# A nanobody against a MarR-type protein, side chain by side chain

An arginine on one of the target's helices meets the starting nanobody's CDR3 loop, pairing with an aspartate and hydrogen bonding to the loop's backbone. The target is an HTH marR-type domain-containing protein from Actinomycetes. All structures and binding outcomes here are computed, and none is measured.

Target sequence: MSTEPDPATSAWMSMRRLVLELHDRRAAVSEETGMSYLRVKALHRLMAGPLPMRELSAALMTDAPYTTVMVDDLEKRGLATRKVNPSDRRSKLVEITPAGRGVARKAEQVQSAPPTAIAALSQKDLATLERTLRRLVDDTAP

Starting nanobody: QVQLVESGGGLVQPGRSLRLSCAASGYAFYLFDMAWYRQAPGKQRELVASISPTYSAYYADSVKGRFTISRDNGKNTVYLQMNSLKPEDTAVYYCNVPWGDYWGQGTQVTVSS

Co-folded model of the target and the binder:
């Protein structure tokens, strides 16, 4: 019997460990932005355009009451607003503000900074890694 | 240096179609949302459509059902297919990377009889 996972399993476990354990950026993002990571995720989702509250809840995998509290806080901070939904006047669209875009971009800068271990790879290894990961990201698209 | 170059604009009659293209370079296109905005004379720039790296799309209500955003990550290009064009679609259309606040120079679309 083998004591080692196959290469695909090993690669997957290694990626999870790198992102979730060794270089988890959630605390750094919260410190930099002064708010919870879930609020930052809401701003990230709203960068793609306004959403009804229900769709924002679904995108964040959270319930409606909690989403309402979070959006209230984002409005108080000036990072998001509610406006009338032209397609359904009974619901409101949540829209990111220019200030909210600035916070989302700052959070992205913190999240996207490569760990030293990746930056220190040889140019050959880095090019191979980037090319391979790009293919994986493209193949997962719906 | 990030560059976004729009093309495909022009003058067309109402009811016709145009396809806009935006060629992107200088960054990892496949990792970022892309967006189309438009600005009519005397109006504020407005979001028309956006598309995520995993092909989830958003459309403004005024264009939903008529416009389609798409992307080709292999060619670093985002497209806007504009069908059933109306005079109120007349504007300069801009390609945008929301996350880096990068903008193209714009391409004029004029819908007139």
């Amino acid at each position: 019997m083998s004591t080692e996972p196959d290469p695909a399993t090993s690669a997957w476990m290694s990626m999870r460990r790198l992102v979730l354990e060794l270089h988890d950026r959630r605390a750094a993002v919260s410190e930099e932005t002064g708010m919870s990571y879930l609020r930052v995720k809401a701003l990230h989702r709203l960068m793609a355009g306004p959403l009804p509250m229900r769709e924002l809840s679904a995108a964040l995998m959270t319930d409606a009451p909690y989403t309402t509290v979070m959006v209230d806080d984002l409005e108080k901070r000036g990072l998001a607003t509610r406006k009338v939904n032209p397609s359904d006047r009974r619901s409101k669209l949540v829209e990111i503000t220019p200030a909210g875009r600035g916070v989302a971009r700052k959070a992205e800068q913190v999240q996207s900074a490569p760990p030293t271990a990746i930056a220190a790879l040889s140019q050959k290894d880095l090019a191979t890694l980037e090319r391979t990961l790009r293919r994986l990201v493209d193949d997962t698209a719906p | 240096q990030v560059q976004l170059v729009e093309s495909g604009g022009g003058l067309v009659q109402p009811g016709r179609s145009l396809r806009l293209s935006c060629a992107a370079s200088g960054y990892a296109f496949y990792l970022f949302d892309m967006a189309w905005y438009r600005q009519a004379p005397g109006k504020q720039r407005e979001l028309v459509a956006s598309i995520s790296p995993t092909y989830s799309a958003y459309y403004a209500d005024s264009v939903k059902g008529r416009f389609t955003i798409s992307r080709d990550n292999g060619k670093n290009t985002v497209y806007l297919q504009m069908n059933s064009l109306k005079p109120e679609d007349t504007a300069v259309y801009y390609c945008n990377v929301p996350w880096g606040d990068y903008w193209g120079q714009g391409t004029q679309v004029t819908v007139s009889s």

Numbering runs sequentially along each chain, without an antibody scheme. Each step makes replacements in the baseline, the best nanobody so far.

## CDR1 and CDR3 against the helices

What does Y30F/P98R do? The binder's Tyr30 hydrogen bonds to target Glu130 and rests against Arg134 and Val137, while the backbone of Pro98 bonds to that arginine, Arg105.

Prediction: The effect is strongly negative, with no reliable placement on the target. Phenylalanine lacks the hydroxyl that reaches Glu130, and the new arginine may repel Arg105, but either could be responsible.

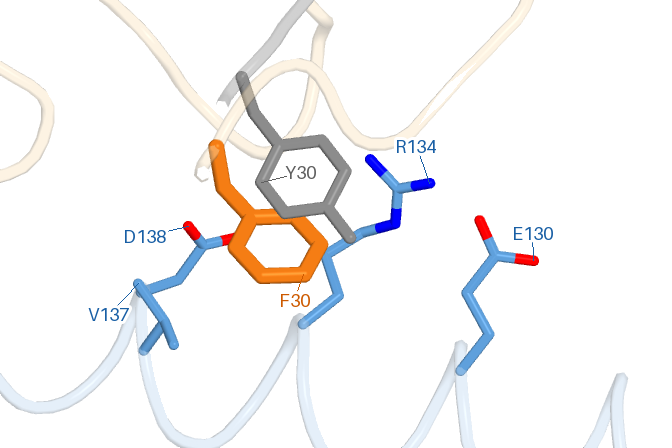
Y30F near target Glu130, Arg134 and Val137, with the old side chain gray, the new one orange and target residues blue. Each close-up shows one of several predicted models, with close polar atoms joined by dashes; the description keeps to bonds found in a majority of the models.

How about D33Y/W99F? The binder's Asp33 grazes target Ala48, and Trp99 lies against target His44, Met47, Ala104 and Glu108.

Prediction: This is a far better predicted binder and becomes the baseline. Tyr33 settles against Ala48, and Phe99 keeps the tryptophan's partners except Ala104. Tyrosine plausibly suits the nonpolar alanine better than a charged aspartate does, though the replacements share the credit.

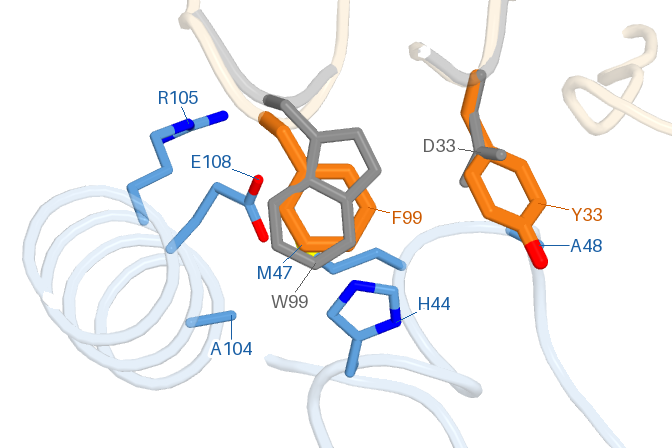
W99F and D33Y beside target His44, Met47, Ala48 and Glu108.

What happens with Y30K/P98H? In the baseline, Tyr30 meets target Glu130 and Arg134, and Pro98 still bonds to target Arg105.

Prediction: The effect is sharply negative, and no convincing complex emerges. Lysine could pair with Glu130, but it also replaces a ring with a positive charge beside Arg134. The histidine's part is unclear.

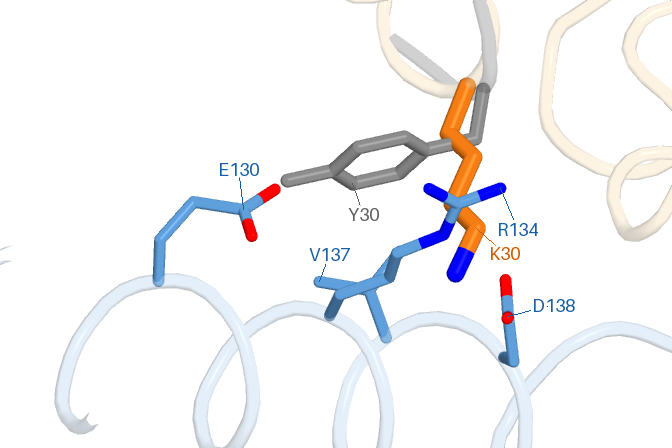
Y30K laid onto the baseline's pose, near target Glu130 and Arg134.

## CDR2 and the tip of CDR3

Where does T54L/F99V lead? Thr54 in CDR2 touches the target's last residue, Pro142, and Phe99 covers target His44, Met47 and Glu108.

Prediction: It gives a far poorer predicted binder. Leu54 only brushes Pro142. Val99 keeps Glu108 and adds a backbone bond to target Arg105, but loses His44 and Met47. Valine is probably too short for this patch, and contacts gained elsewhere do not compensate.

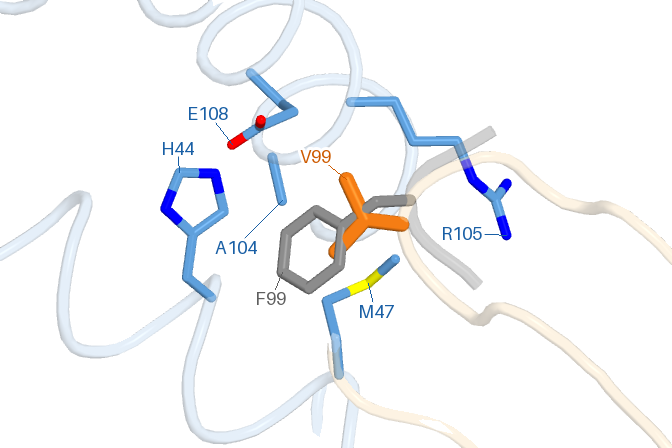
F99V among target His44, Met47, Arg105 and Glu108.

And A28G/T54G? Ala28 in CDR1 has no lasting target contact, while Thr54 leans on target Pro142.

Prediction: The effect is positive, and both replacements are carried forward. Neither glycine engages the target, but framework Asn73 now touches and hydrogen bonds to target Asp138. Glycine's flexibility may let the loops settle differently, and the Pro142 contact looks dispensable.

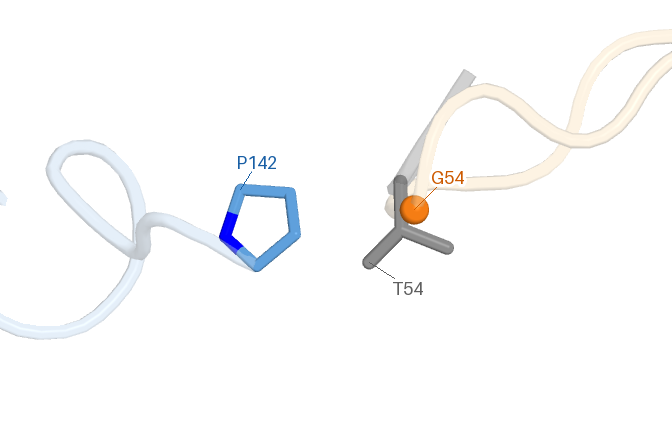
T54G next to target Pro142.

What comes of A57K/G100P? Ala57 in CDR2 makes no regular contact, and Gly100 in CDR3 skims target Arg105.

Prediction: The variant is a much poorer predicted binder. Lys57 finds no partner and Pro100 still only skims Arg105. Despite some added packing, the binder loses Pro98's bond to Arg105 and Tyr58's contact with target Gly49. Proline may restrict CDR3 to an unsuitable shape, although the lysine could contribute.

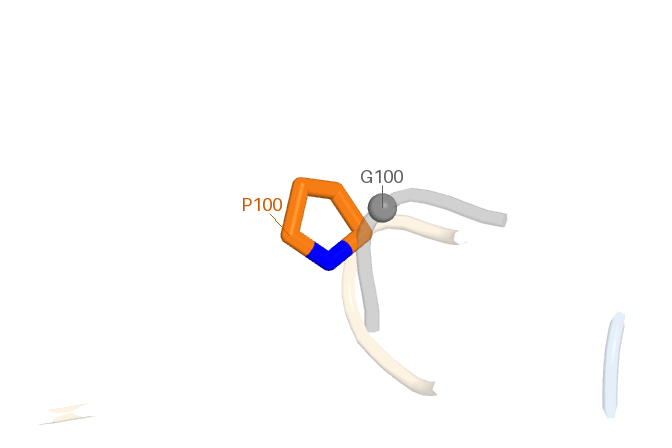
G100P, with no target residue near enough to draw.

How does Y58E/F99H/D101E fare? Tyr58 in CDR2 lies on the target loop at Gly49 and Pro50. Phe99 covers the target's Met47 patch, and Asp101 forms the salt bridge with target Arg105.

Prediction: The effect is strongly negative, leaving no trustworthy pose. Exchanging aromatic packing groups for more polar ones probably hurts, and the longer glutamate may fit the salt bridge less well.

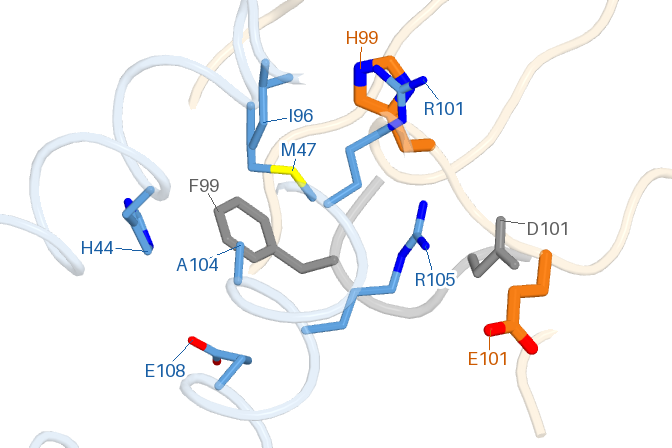
F99H and D101E laid onto the baseline's pose, near target His44, Met47, Arg105 and Glu108.

What about S56T/P98I/G100L? Ser56 in CDR2 has no stable contact, Pro98 bonds to target Arg105, and Gly100 just reaches the same arginine.

Prediction: The effect is roughly neutral, so the baseline stays. Ile98 trades the backbone bond for contact with target Met47, Leu100 grazes target Arg105 and Glu108, and Thr56 remains unengaged. New nonpolar packing may offset the lost bond, which suggests that proline is not essential at position 98.

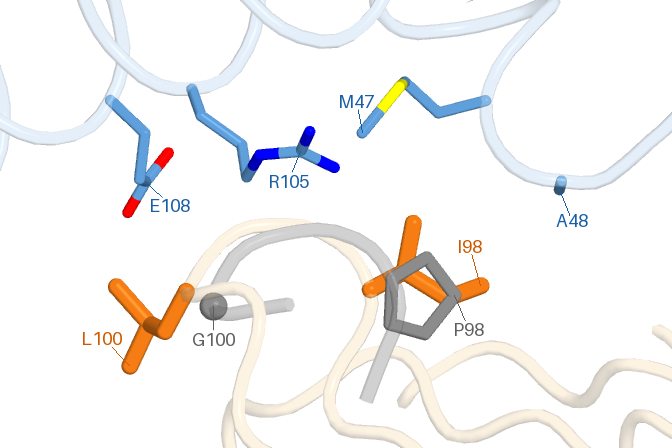
P98I and G100L near target Met47, Ala48, Arg105 and Glu108.

## Around target Ala48 and the adjoining loop

What follows from Y33N/P98W? The baseline's Tyr33 rests on target His44 and Ala48, and Pro98 bonds to target Arg105.

Prediction: A far poorer predicted binder results. Asn33 hardly reaches His44, while Trp98 spreads over target His44, Met47 and Ala48. Phe99 gains contacts, but Asn73 loses target Asp138. The tryptophan may shift the binder as it takes over the tyrosine's surface, so extra local packing need not help.

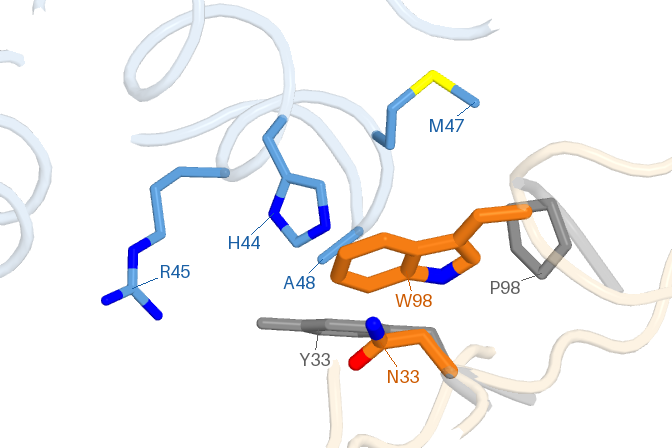
P98W and Y33N beside target His44, Met47 and Ala48.

What is the effect of Y27F/S50L? Tyr27 in CDR1 touches target Glu130, and Ser50 in CDR2 hydrogen bonds to the backbone of target Ala48.

Prediction: It is heavily negative, and the binder's position becomes uncertain. Leucine cannot make serine's hydrogen bond and may crowd the end of the helix. Losing Tyr27's hydroxyl could also matter.

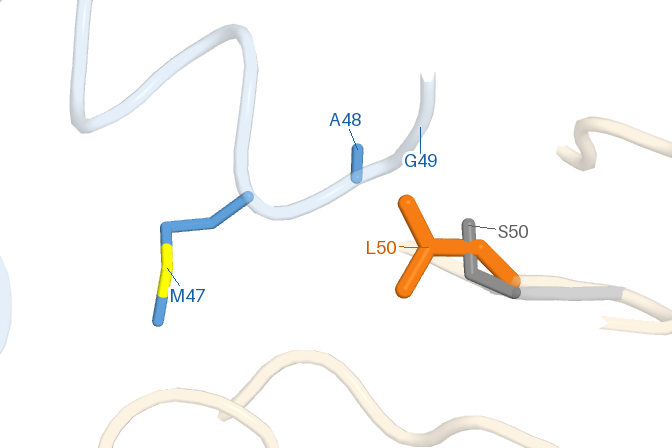
S50L laid onto the baseline's pose, by target Met47, Ala48 and Gly49.

How does Y58D/F99V/D101W compare? The binder's Tyr58 covers target Gly49 and Pro50, Phe99 meets target His44, Met47 and Glu108, and Asp101 pairs with target Arg105.

Prediction: This is a much poorer predicted binder. Asp58 gains a salt bridge to target Arg45 but sits near the like charge of target Glu55. Val99 retains only Glu108. Trp101 lies against target Met47, Arg101 and Arg105, while the original salt bridge and Pro98's backbone bond disappear. The new contacts apparently cannot repay those losses.

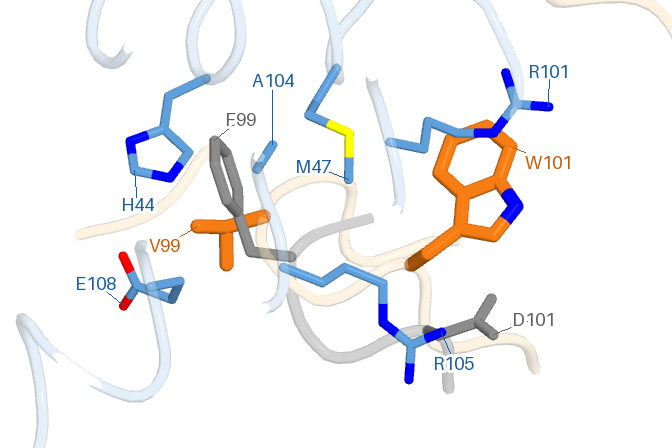
F99V and D101W near target Met47, Arg101, Arg105 and Glu108.

What does Y33R/Y58L bring? The binder's Tyr33 sits against target His44 and Ala48, and Tyr58 against target Gly49 and Pro50.

Prediction: The effect is strongly negative, with no dependable complex to inspect. Arginine may be unwelcome near target Arg45, and leucine lacks the flat face that an aromatic ring offers a proline.

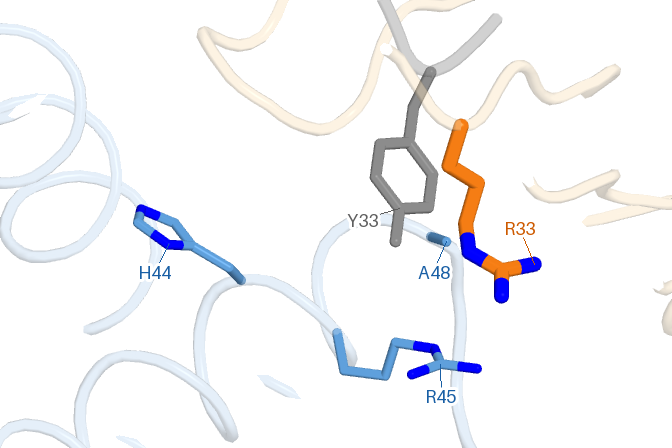
Y33R beside target His44, Arg45 and Ala48.

And S52T/G54D/A57T? All are in CDR2, where Ser52, Gly54 and Ala57 make no persistent contact with the target.

Prediction: This is a better predicted binder and becomes the baseline. Thr52 brushes target Ala48, while Asp54 and Thr57 have no steady partners. Nearby, Tyr33 gains a hydrogen bond to target His44 and contact with Met47, and Ser50 nestles against Ala48. The benefit may be indirect, with the altered loop positioning its neighbours more snugly.

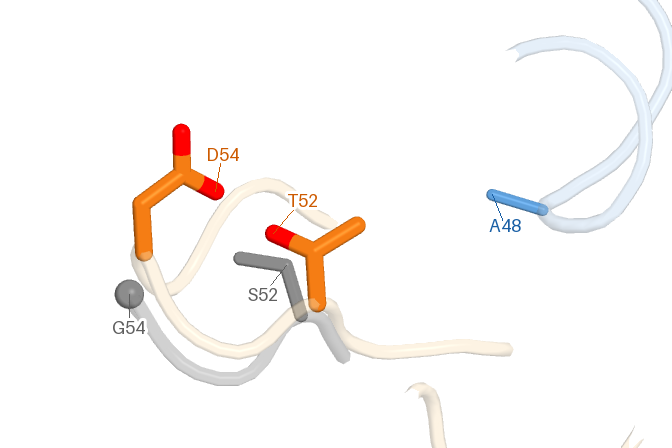
S52T and G54D, shown with target Ala48.

Where does Y33K/S50R take the design? The binder's Tyr33 now bonds to target His44 and covers Met47 and Ala48, while Ser50 touches Ala48 and bonds to its backbone.

Prediction: The effect is sharply negative, and no credible pose is found. Long, positive side chains probably suit neither this close fit nor the neighbouring target Arg45.

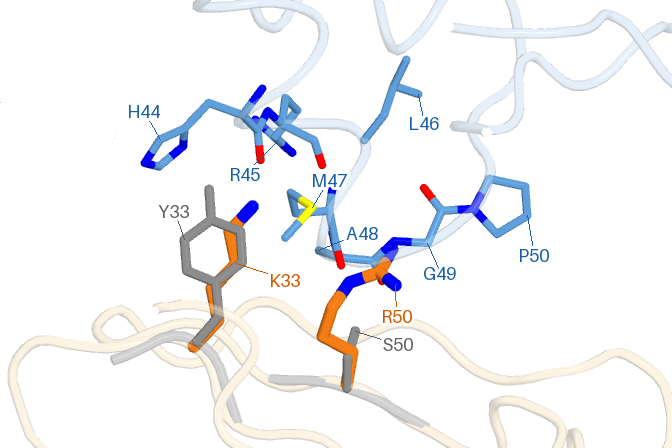
Y33K and S50R laid onto the baseline's pose, near target His44, Arg45, Met47 and Ala48.

What happens under Y33D/P98I? The binder's Tyr33 spans target His44, Met47 and Ala48, and Pro98 holds its backbone bond to target Arg105.

Prediction: The result is a far poorer predicted binder. Asp33 scarcely touches Ala48, although Ile98 meets Met47 and Ala48. Phe99 gains a backbone bond to Arg105, but Asp101's salt bridge goes, as do the bonds from framework Asp61 and Asn73 to target Ser87 and Asp138. Since Ile98 is tolerated in an earlier combination, losing tyrosine is the likelier cause.

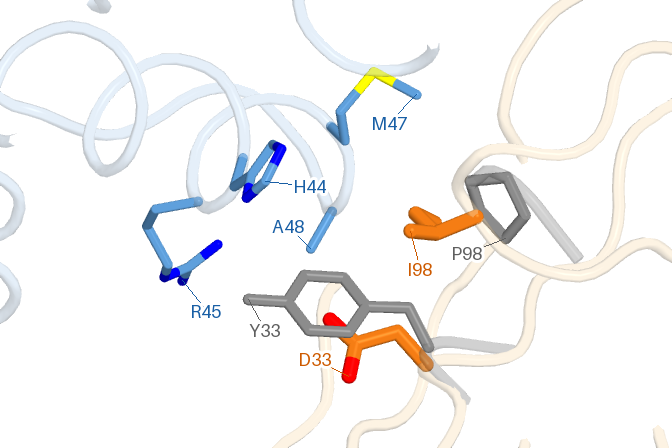
Y33D and P98I beside target His44, Met47 and Ala48.

## The whole interface

The best design carries D33Y/W99F, A28G/T54G and then S52T/G54D/A57T, leaving aspartate at position 54. It is a far better predicted binder than the start, with a confidently modelled interface.

Final nanobody: QVQLVESGGGLVQPGRSLRLSCAASGYGFYLFYMAWYRQAPGKQRELVASITPDYSTYYADSVKGRFTISRDNGKNTVYLQMNSLKPEDTAVYYCNVPFGDYWGQGTQVTVSS

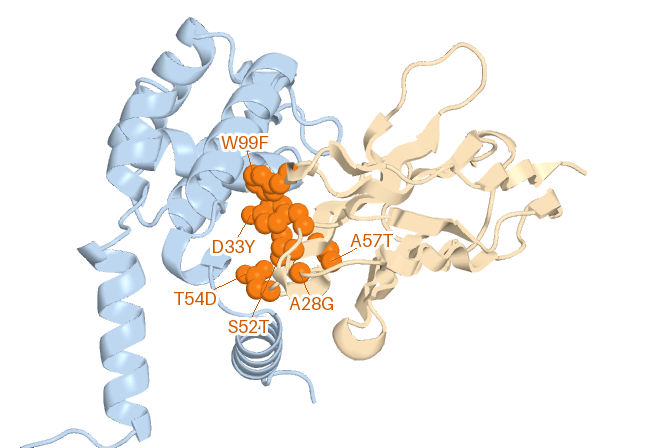
The final complex, with the target pale blue, the binder pale orange and side chains that differ from the start as orange spheres.

The predictions favor aromatic rings at binder positions 33 and 99: tyrosine over target His44, Met47 and Ala48, and phenylalanine over target His44, Met47, Ala104 and Glu108. Beside them, a small Ser50 bonds to the target backbone and an acidic Asp101 pairs with target Arg105. Pro98 also bonds to that arginine, though isoleucine can be tolerated there.

Further out, the favored design keeps Tyr58 on the target's Gly49 and Pro50, and Tyr27 and Tyr30 along the target helix from Glu130 to Asp138. The polar framework residues Asp61 and Asn73 add hydrogen bonds.

The predictions disfavor combinations that put charge at binder positions 30, 33 or 58, bulk at 50, valine or histidine at 99, or proline at 100. Because replacements always come in groups, these are inferences. Modest changes at loop positions with little target contact, such as 28, 52, 54 and 57, look like the safer way to refine predicted binding.